# Side-chain swaps in an antibody Fv against a CTCK domain

The target is the CTCK domain of human neuroblastoma suppressor of tumorigenicity 1.

Target sequence: CEAKNITQIVGHSGCEAKSIQNRACLGQCFSYSVPNTFPQSTESLVHCDSCMPAQSMWEIVTLECPGHEEVPRVDKLVEKILHCSCQACG

Starting Fv, numbered sequentially along each of VH and VL: VH: QVQLVQSGAEVKKPGSSVKVSCKASGYTFTDYGMNWVRQAPGQGLEYLGIIILGWGFINYNEKFKGRVTITADKSTSTAYMELSSLRSEDTAVYYCARGIEVYGSSDKAFDVWGQGTMVTVSS VL: DVVMTQSPLSLPVTLGQPASISCRSSQSLQDSDGYIFLYWFQQRPGQSPRRLIYQASNRDSGVPDRFSGSGSGTDFTLKISRVEAEDVGVYYCMQYLVLPYTFGQGTKLEIK

A model of the two together, with the target as the first chain:
Amino acid sequence: CEAKNITQIVGHSGCEAKSIQNRACLGQCFSYSVPNTFPQSTESLVHCDSCMPAQSMWEIVTLECPGHEEVPRVDKLVEKILHCSCQACG
Amino acid sequence: QVQLVQSGAEVKKPGSSVKVSCKASGYTFTDYGMNWVRQAPGQGLEYLGIIILGWGFINYNEKFKGRVTITADKSTSTAYMELSSLRSEDTAVYYCARGIEVYGSSDKAFDVWGQGTMVTVSS
Amino acid sequence: DVVMTQSPLSLPVTLGQPASISCRSSQSLQDSDGYIFLYWFQQRPGQSPRRLIYQASNRDSGVPDRFSGSGSGTDFTLKISRVEAEDVGVYYCMQYLVLPYTFGQGTKLEIK
């Protein structure tokens, strides 16, 4: 599980899209489940992790919106991923 | 006219919680976010976090490590900030300030501030 | 977090003289289109902060034109061309590019 550099296209309806540099979380995490019984055992038998952002920051990206007469630009908050790790599935 | 009116001053004991309200008027509440900022006596400004109902977005300053909860009620146009596990260092004036425009620019963020709410934490 | 550093922290000024306040950020606040995500605030004694400048150089409505902002990248300046008695207070820069938003330490302006 790691953060990999990507080019992200940020868009909005009526706005010119903008390319930014970002990261995506990529890779495998450990998971398992033990077969069920009926009547059910009382033990927890599932482990689930997924590769998710461990640290990120939120940054403004401004789009020019020539198709919007009253709102000529739109600010978006974009999650900039810094680090990834395996974390429990939610 | 755009206005933010906060709840009154509070005196709290260490370990308790406080919830400060901020009622907005003069604009469409869901069109803007709401920021929370505090200022200890004689000190600078410190950012707590933001709620943007129009985006379903909340972000907290990690310095407060889960002690801050920011909520809002669109039916009353009121934002709330709750700080738990109070310490004497949390004695400050707490401000709300209008946030980023949901479908617009940040040029109007922090253009309107509440009057401030003094929270005193003493044993 | 983006660190905002103001200087000076205390600024005694003779009435009618110019004042200059510096603000430096630990990373660029300027995007590829030239937008600059910096505010300046004034806090008069006993009052809530008031925004003076947005995007580093744009005065808000009702702000006297003796106030001007400049700078780019990581270095920013607020200037008051002729200090008046009502200008007493604390001035803060704030970056609004990245959450959490962060303030400078403040500059206390006083009349000598």

All structures and effects on binding described here are inferred by computation, not observed in experiments.

## CDR-H2 and neighbouring loops

The first variant has methionine in place of VH Phe57, whose ring rests against target Trp58 and Leu77. Predicted binding is essentially unchanged, and the starting Fv remains the template, the best design so far on which each variant is built. Methionine reaches the same residues, while VH Ser105 gains a hydrogen bond to target Arg73. A flexible hydrophobic chain can apparently stand in for the ring.

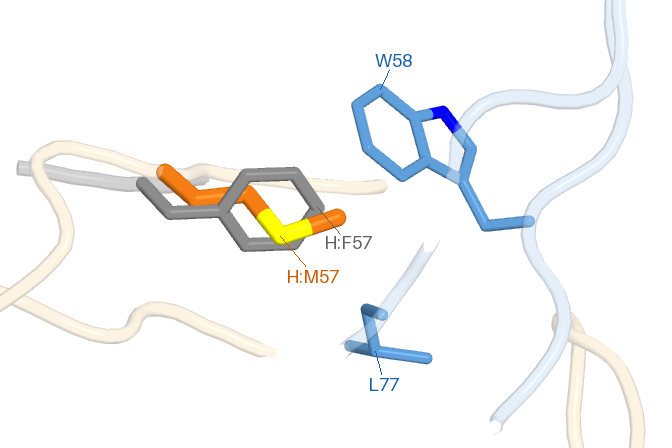
Methionine (orange) in place of VH Phe57 (gray), with target Trp58 and Leu77 in blue. Throughout, dashed lines are the polar contacts of just the one model drawn; the text goes by what most predictions agree on, which may be fewer bonds.

Leucine in place of VH Phe57 alters the same contact with target Trp58 and Leu77. The modelled interaction stays about as strong, and the template is kept. This complex cannot be placed with confidence, so leucine's contacts are unknown, but the result again suggests that aromaticity is dispensable here.

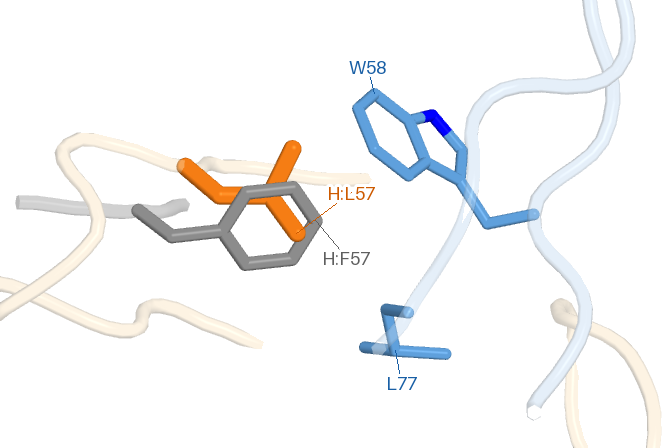
Leucine in place of VH Phe57, with target Trp58 and Leu77.

The next variant combines valine in place of VH Trp55, isoleucine in place of VL Asp31 and phenylalanine in place of VL Leu99. In the template, the tryptophan covers target Leu77 and the aspartate grazes target Lys18 and Thr62. The leucine lies against target Trp58 and Leu77, with a main-chain hydrogen bond to the former. Predicted binding is much weaker, and the swaps are dropped. No reliable geometry emerges. Shrinking one side chain and enlarging another may spoil the fit around target Leu77, though no single swap can be blamed.

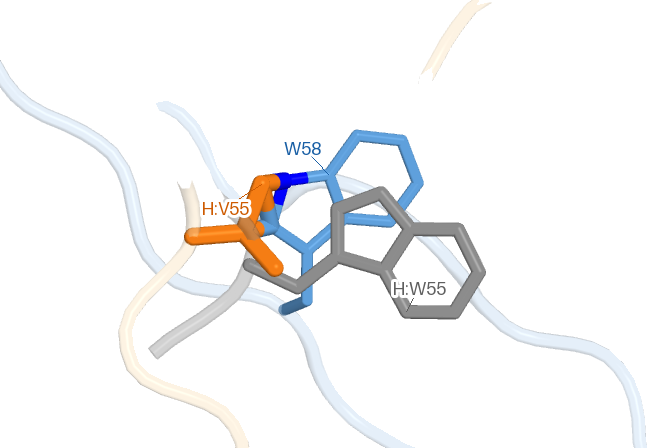
Valine in place of VH Trp55, with target Trp58 and the template overlaid on the new pose.

## CDR-H3 and CDR-L3 along the target strands

Leucine in place of VH Phe57 now accompanies aspartate in place of VH Ser105 and glycine in place of VH Ser106. The phenylalanine meets target Trp58 and Leu77, the first serine touches target Arg73, and the second hydrogen-bonds to target Asp75. This variant is predicted to bind more weakly and is set aside. Its contacts are uncertain, but leucine alone is tolerated, which casts suspicion on the serine swaps. Glycine removes a hydroxyl, and the new aspartate may repel target Asp75.

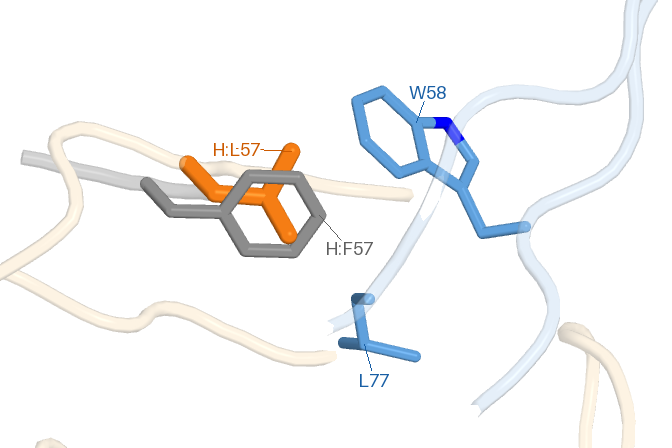
The leucine swap at VH Phe57 in this combination, with target Trp58 and Leu77.

Another variant carries histidines in place of VH Ile100 and VH Gly104, with asparagine in place of VL Leu97. The isoleucine brushes target Asp75, to which the glycine makes a main-chain hydrogen bond. The leucine leans on target Glu59 and pairs its backbone with target Ile60. The modelled interaction gets far weaker, so the template stands. Without a dependable structure, crowding of the strand by a histidine at the glycine position is only one possible cause.

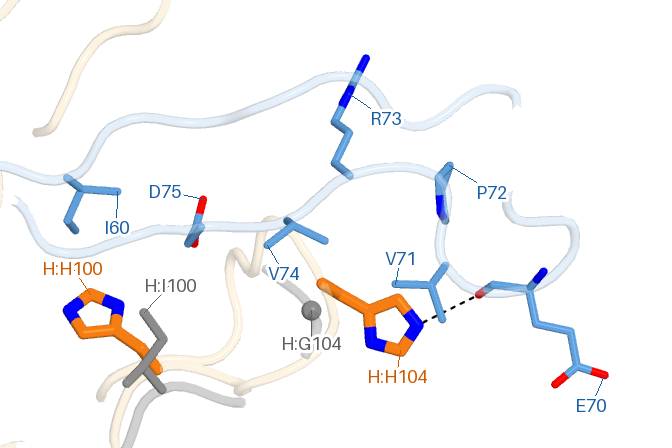
Histidines in place of VH Gly104 and VH Ile100, with target Ile60 and Glu70 through Asp75.

Arginine in place of VL Leu97 changes only the side chain lying against target Glu59. Predicted binding is stronger, and this variant becomes the template. The arginine forms a salt bridge with that glutamate and preserves the backbone bond to target Ile60. The gain probably comes from giving the acid a complementary charge.

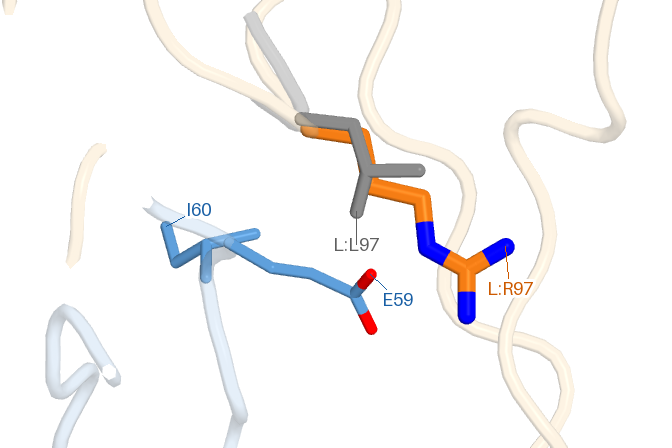
Arginine in place of VL Leu97, with target Glu59 and Ile60.

Asparagine then goes in place of VL Arg97, the partner of target Glu59. The Fv is predicted to bind more weakly, and arginine stays. The backbone bond to target Ile60 survives, but the salt bridge disappears. Farther away, VH Gly104 and VH Ser106 lose their hydrogen bonds to target Asp75. New contacts, from VH Ile100 to target Leu77 and from VH Tyr103 to target His68, seem insufficient to compensate.

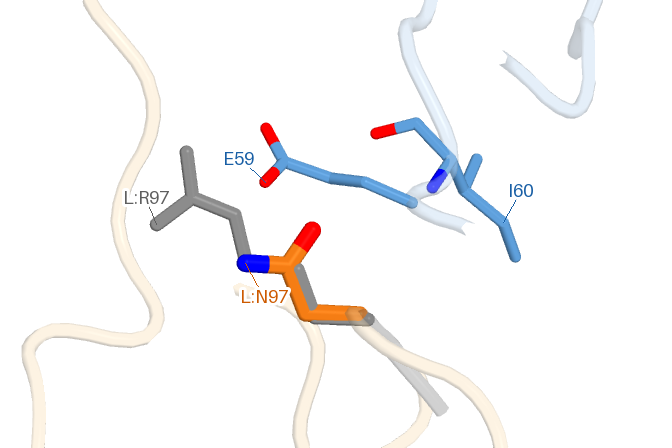
Asparagine in place of VL Arg97, with target Glu59 and Ile60.

Aspartate in place of VH Gly104 adds a side chain where the loop pairs with the backbone of target Asp75. The modelled interaction gets weaker, and glycine is retained. The aspartate touches target Val71, while the backbone pairing and the VH Ser106 bonds to target Asp75 vanish. VH Ser105 now pairs with the backbone of target Arg73, and VH Ile100 settles against target Ile60 and Asp75. The loop appears to shift, perhaps because an acid is too bulky or is repelled by the target's aspartate.

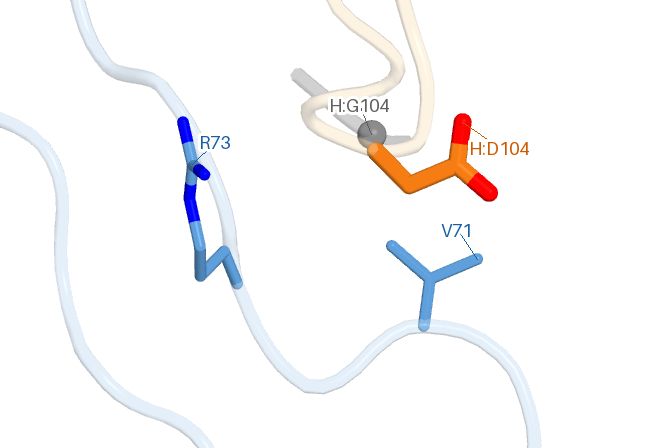
Aspartate in place of VH Gly104, with target Val71 and Arg73.

## The CDR-L1 and CDR-L3 surface

The next variant has glutamate in place of VL Tyr35, lysine in place of VL Val98 and tyrosine in place of VL Leu99. The original tyrosine lies across target Thr62 and Arg73 and hydrogen-bonds to target Glu64. The valine contacts target Met57 and Glu59, and the leucine target Trp58 and Leu77. Predicted binding is much weaker, and none of the swaps is kept. The new arrangement is uncertain. Repulsion near target Glu64 and crowding near target Trp58 are both plausible, but cannot be separated.

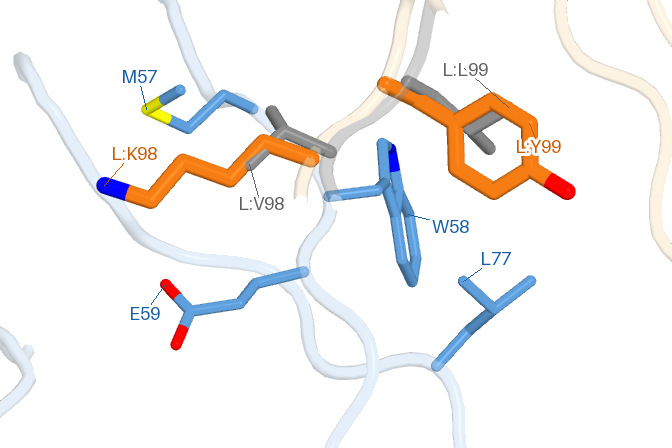
Tyrosine in place of VL Leu99 and lysine in place of VL Val98, with target Met57, Trp58, Glu59 and Leu77.

Glutamine in place of VL Tyr35 singles out the position facing target Thr62, Glu64 and Arg73. This variant is predicted to bind more weakly, leaving the template unchanged. Glutamine touches and hydrogen-bonds to the threonine but loses the other contacts, and the salt bridge from VH Asp107 to target Arg73 also breaks. The tyrosine ring may therefore help position that arginine for VH.

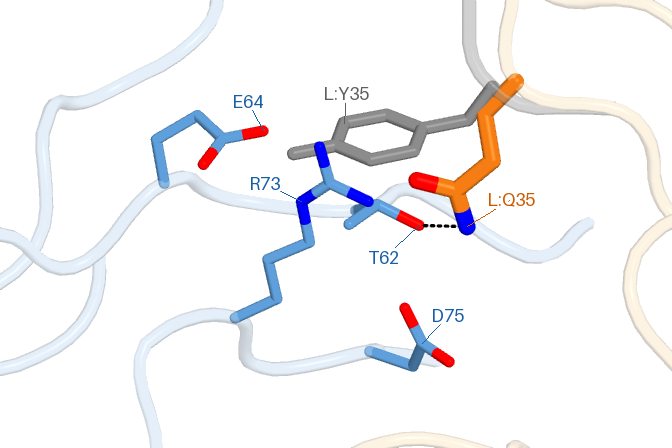
Glutamine in place of VL Tyr35, with target Thr62, Glu64, Arg73 and Asp75.

Leucine in place of VH Ile100 is next combined with tyrosine in place of VL Phe37 and leucine in place of VL Arg97. The isoleucine skims target Ile60 and Asp75, the phenylalanine rests on target Ile60, and the arginine pairs with target Glu59. Predicted binding is about the same, so the template holds. VH Leu100 reaches target Leu77, VL Tyr37 adds a hydrogen bond to target Thr62, and VL Leu97 trades the salt bridge for packing. Neighbouring contacts also shift, and gains and losses may roughly cancel.

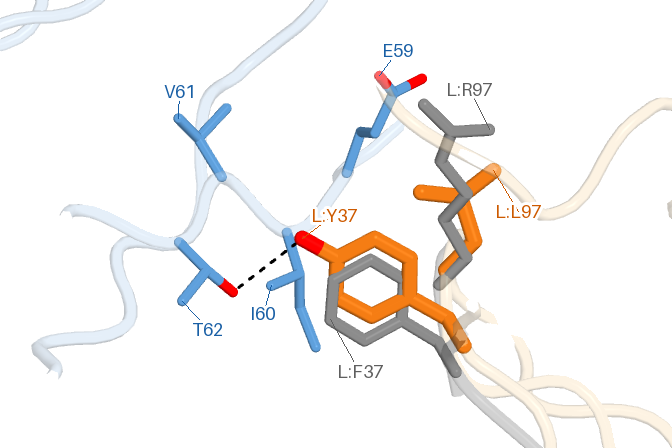
Leucine in place of VL Arg97 and tyrosine in place of VL Phe37, with target Glu59 through Thr62.

## The VH loops and their VL neighbours

A further variant puts leucine in place of VH Phe57, aspartate in place of VH Gly104 and valine in place of VH Ser105. The old residues respectively cover target Trp58 and Leu77, bond to the backbone of target Asp75, and lightly touch target Arg73 and Asp75. The modelled interaction gets weaker, and the variant is discarded. Its placement is unreliable, although the outcome agrees with that of the aspartate swap alone.

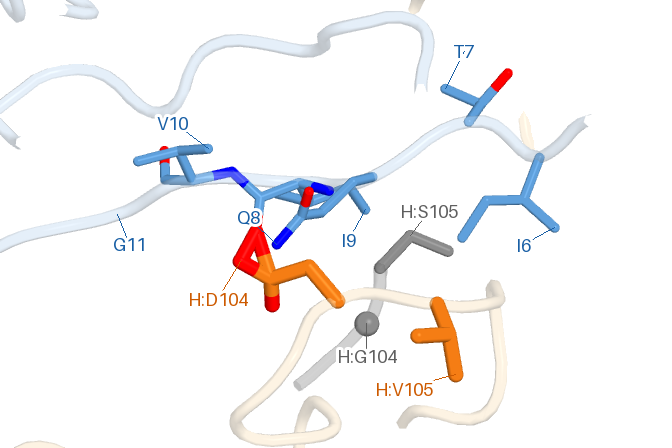
Aspartate in place of VH Gly104 and valine in place of VH Ser105, with target Ile6 through Gly11 and the template overlaid on the new pose.

Tyrosine in place of VL Phe37 and leucine in place of VL Arg97 return, now with phenylalanine in place of VH Tyr32. The old VL residues meet target Ile60 and Glu59, whereas the VH tyrosine has no persistent target contact. The Fv is predicted to bind more tightly and becomes the template. VL Tyr37 keeps the contact with target Ile60 and hydrogen-bonds to target Thr62. VL Leu97 rests on target Glu59 with its backbone bond intact. VH Phe32 makes no lasting contact either, so the contacts do not explain why this combination fares better than the one with VH Leu100.

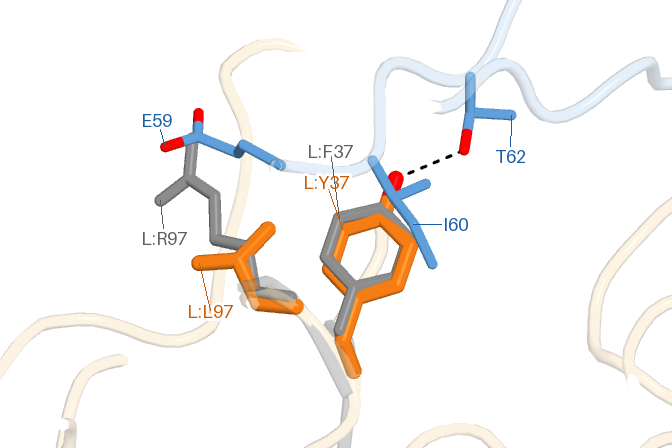
Leucine in place of VL Arg97 and tyrosine in place of VL Phe37, with target Glu59, Ile60 and Thr62.

Aspartate in place of VH Tyr103 replaces a ring that lies against target His12. Predicted binding is stronger, and the swap is kept. The aspartate only grazes target His12, Val71 and Val74, which offers no clear explanation. A smaller, readily solvated side chain may suit this edge of the interface.

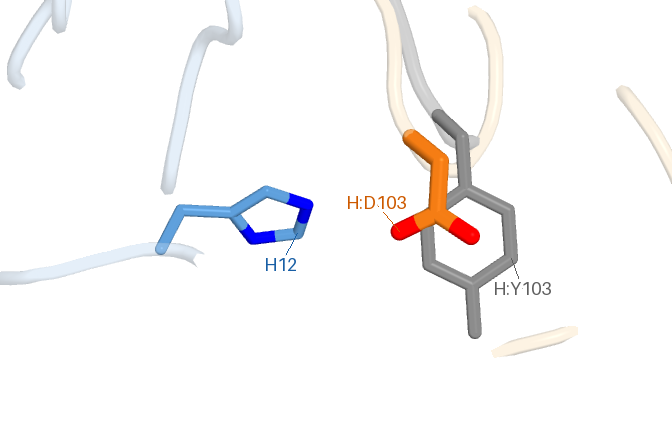
Aspartate in place of VH Tyr103, with target His12.

## The interface as a whole

This last variant is the best overall. It differs from the start by VH Phe32, VH Asp103 and VL Tyr37, and is predicted to bind far more tightly, with moderate confidence in the modelled interface.

Final Fv: VH: QVQLVQSGAEVKKPGSSVKVSCKASGYTFTDFGMNWVRQAPGQGLEYLGIIILGWGFINYNEKFKGRVTITADKSTSTAYMELSSLRSEDTAVYYCARGIEVDGSSDKAFDVWGQGTMVTVSS VL: DVVMTQSPLSLPVTLGQPASISCRSSQSLQDSDGYIYLYWFQQRPGQSPRRLIYQASNRDSGVPDRFSGSGSGTDFTLKISRVEAEDVGVYYCMQYLVLPYTFGQGTKLEIK

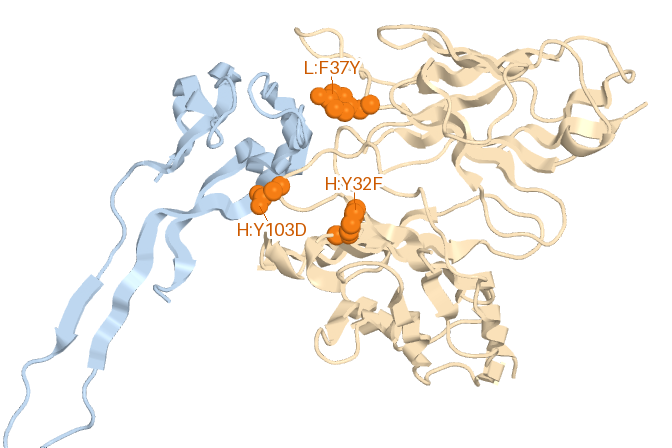
The final complex, with the target in pale blue, the Fv in pale orange and side chains that differ from the start as orange spheres.

The predictions favor hydrophobic cover of target Trp58 and Leu77, supplied by VH Trp55, VL Leu99 and VH position 57, where phenylalanine, methionine and leucine serve similarly. Main-chain bonds from VL Leu99 and VL Leu97 hold the strand at target Trp58 and Ile60, while VL Val98 meets target Met57. At VL position 97, arginine outperforms leucine and asparagine as a single swap, although the best combination has leucine.

The polar surface appears to suit tyrosines at VL positions 35 and 37, which offer both packing and hydrogen bonds around target Thr62 and Glu64. Acids answer the target's bases: VH Asp107 pairs with target Arg73, and VL Asp31 and VL Asp33 with target Lys18. Target Asp75 is served by the small VH Gly104 and the hydrogen-bonding VH Ser106.

The predictions favor aspartate at VH position 103 but disfavor it at 104. They also argue against glutamine in place of VL Tyr35, and against changing several of the core packing or backbone-bonded residues at once.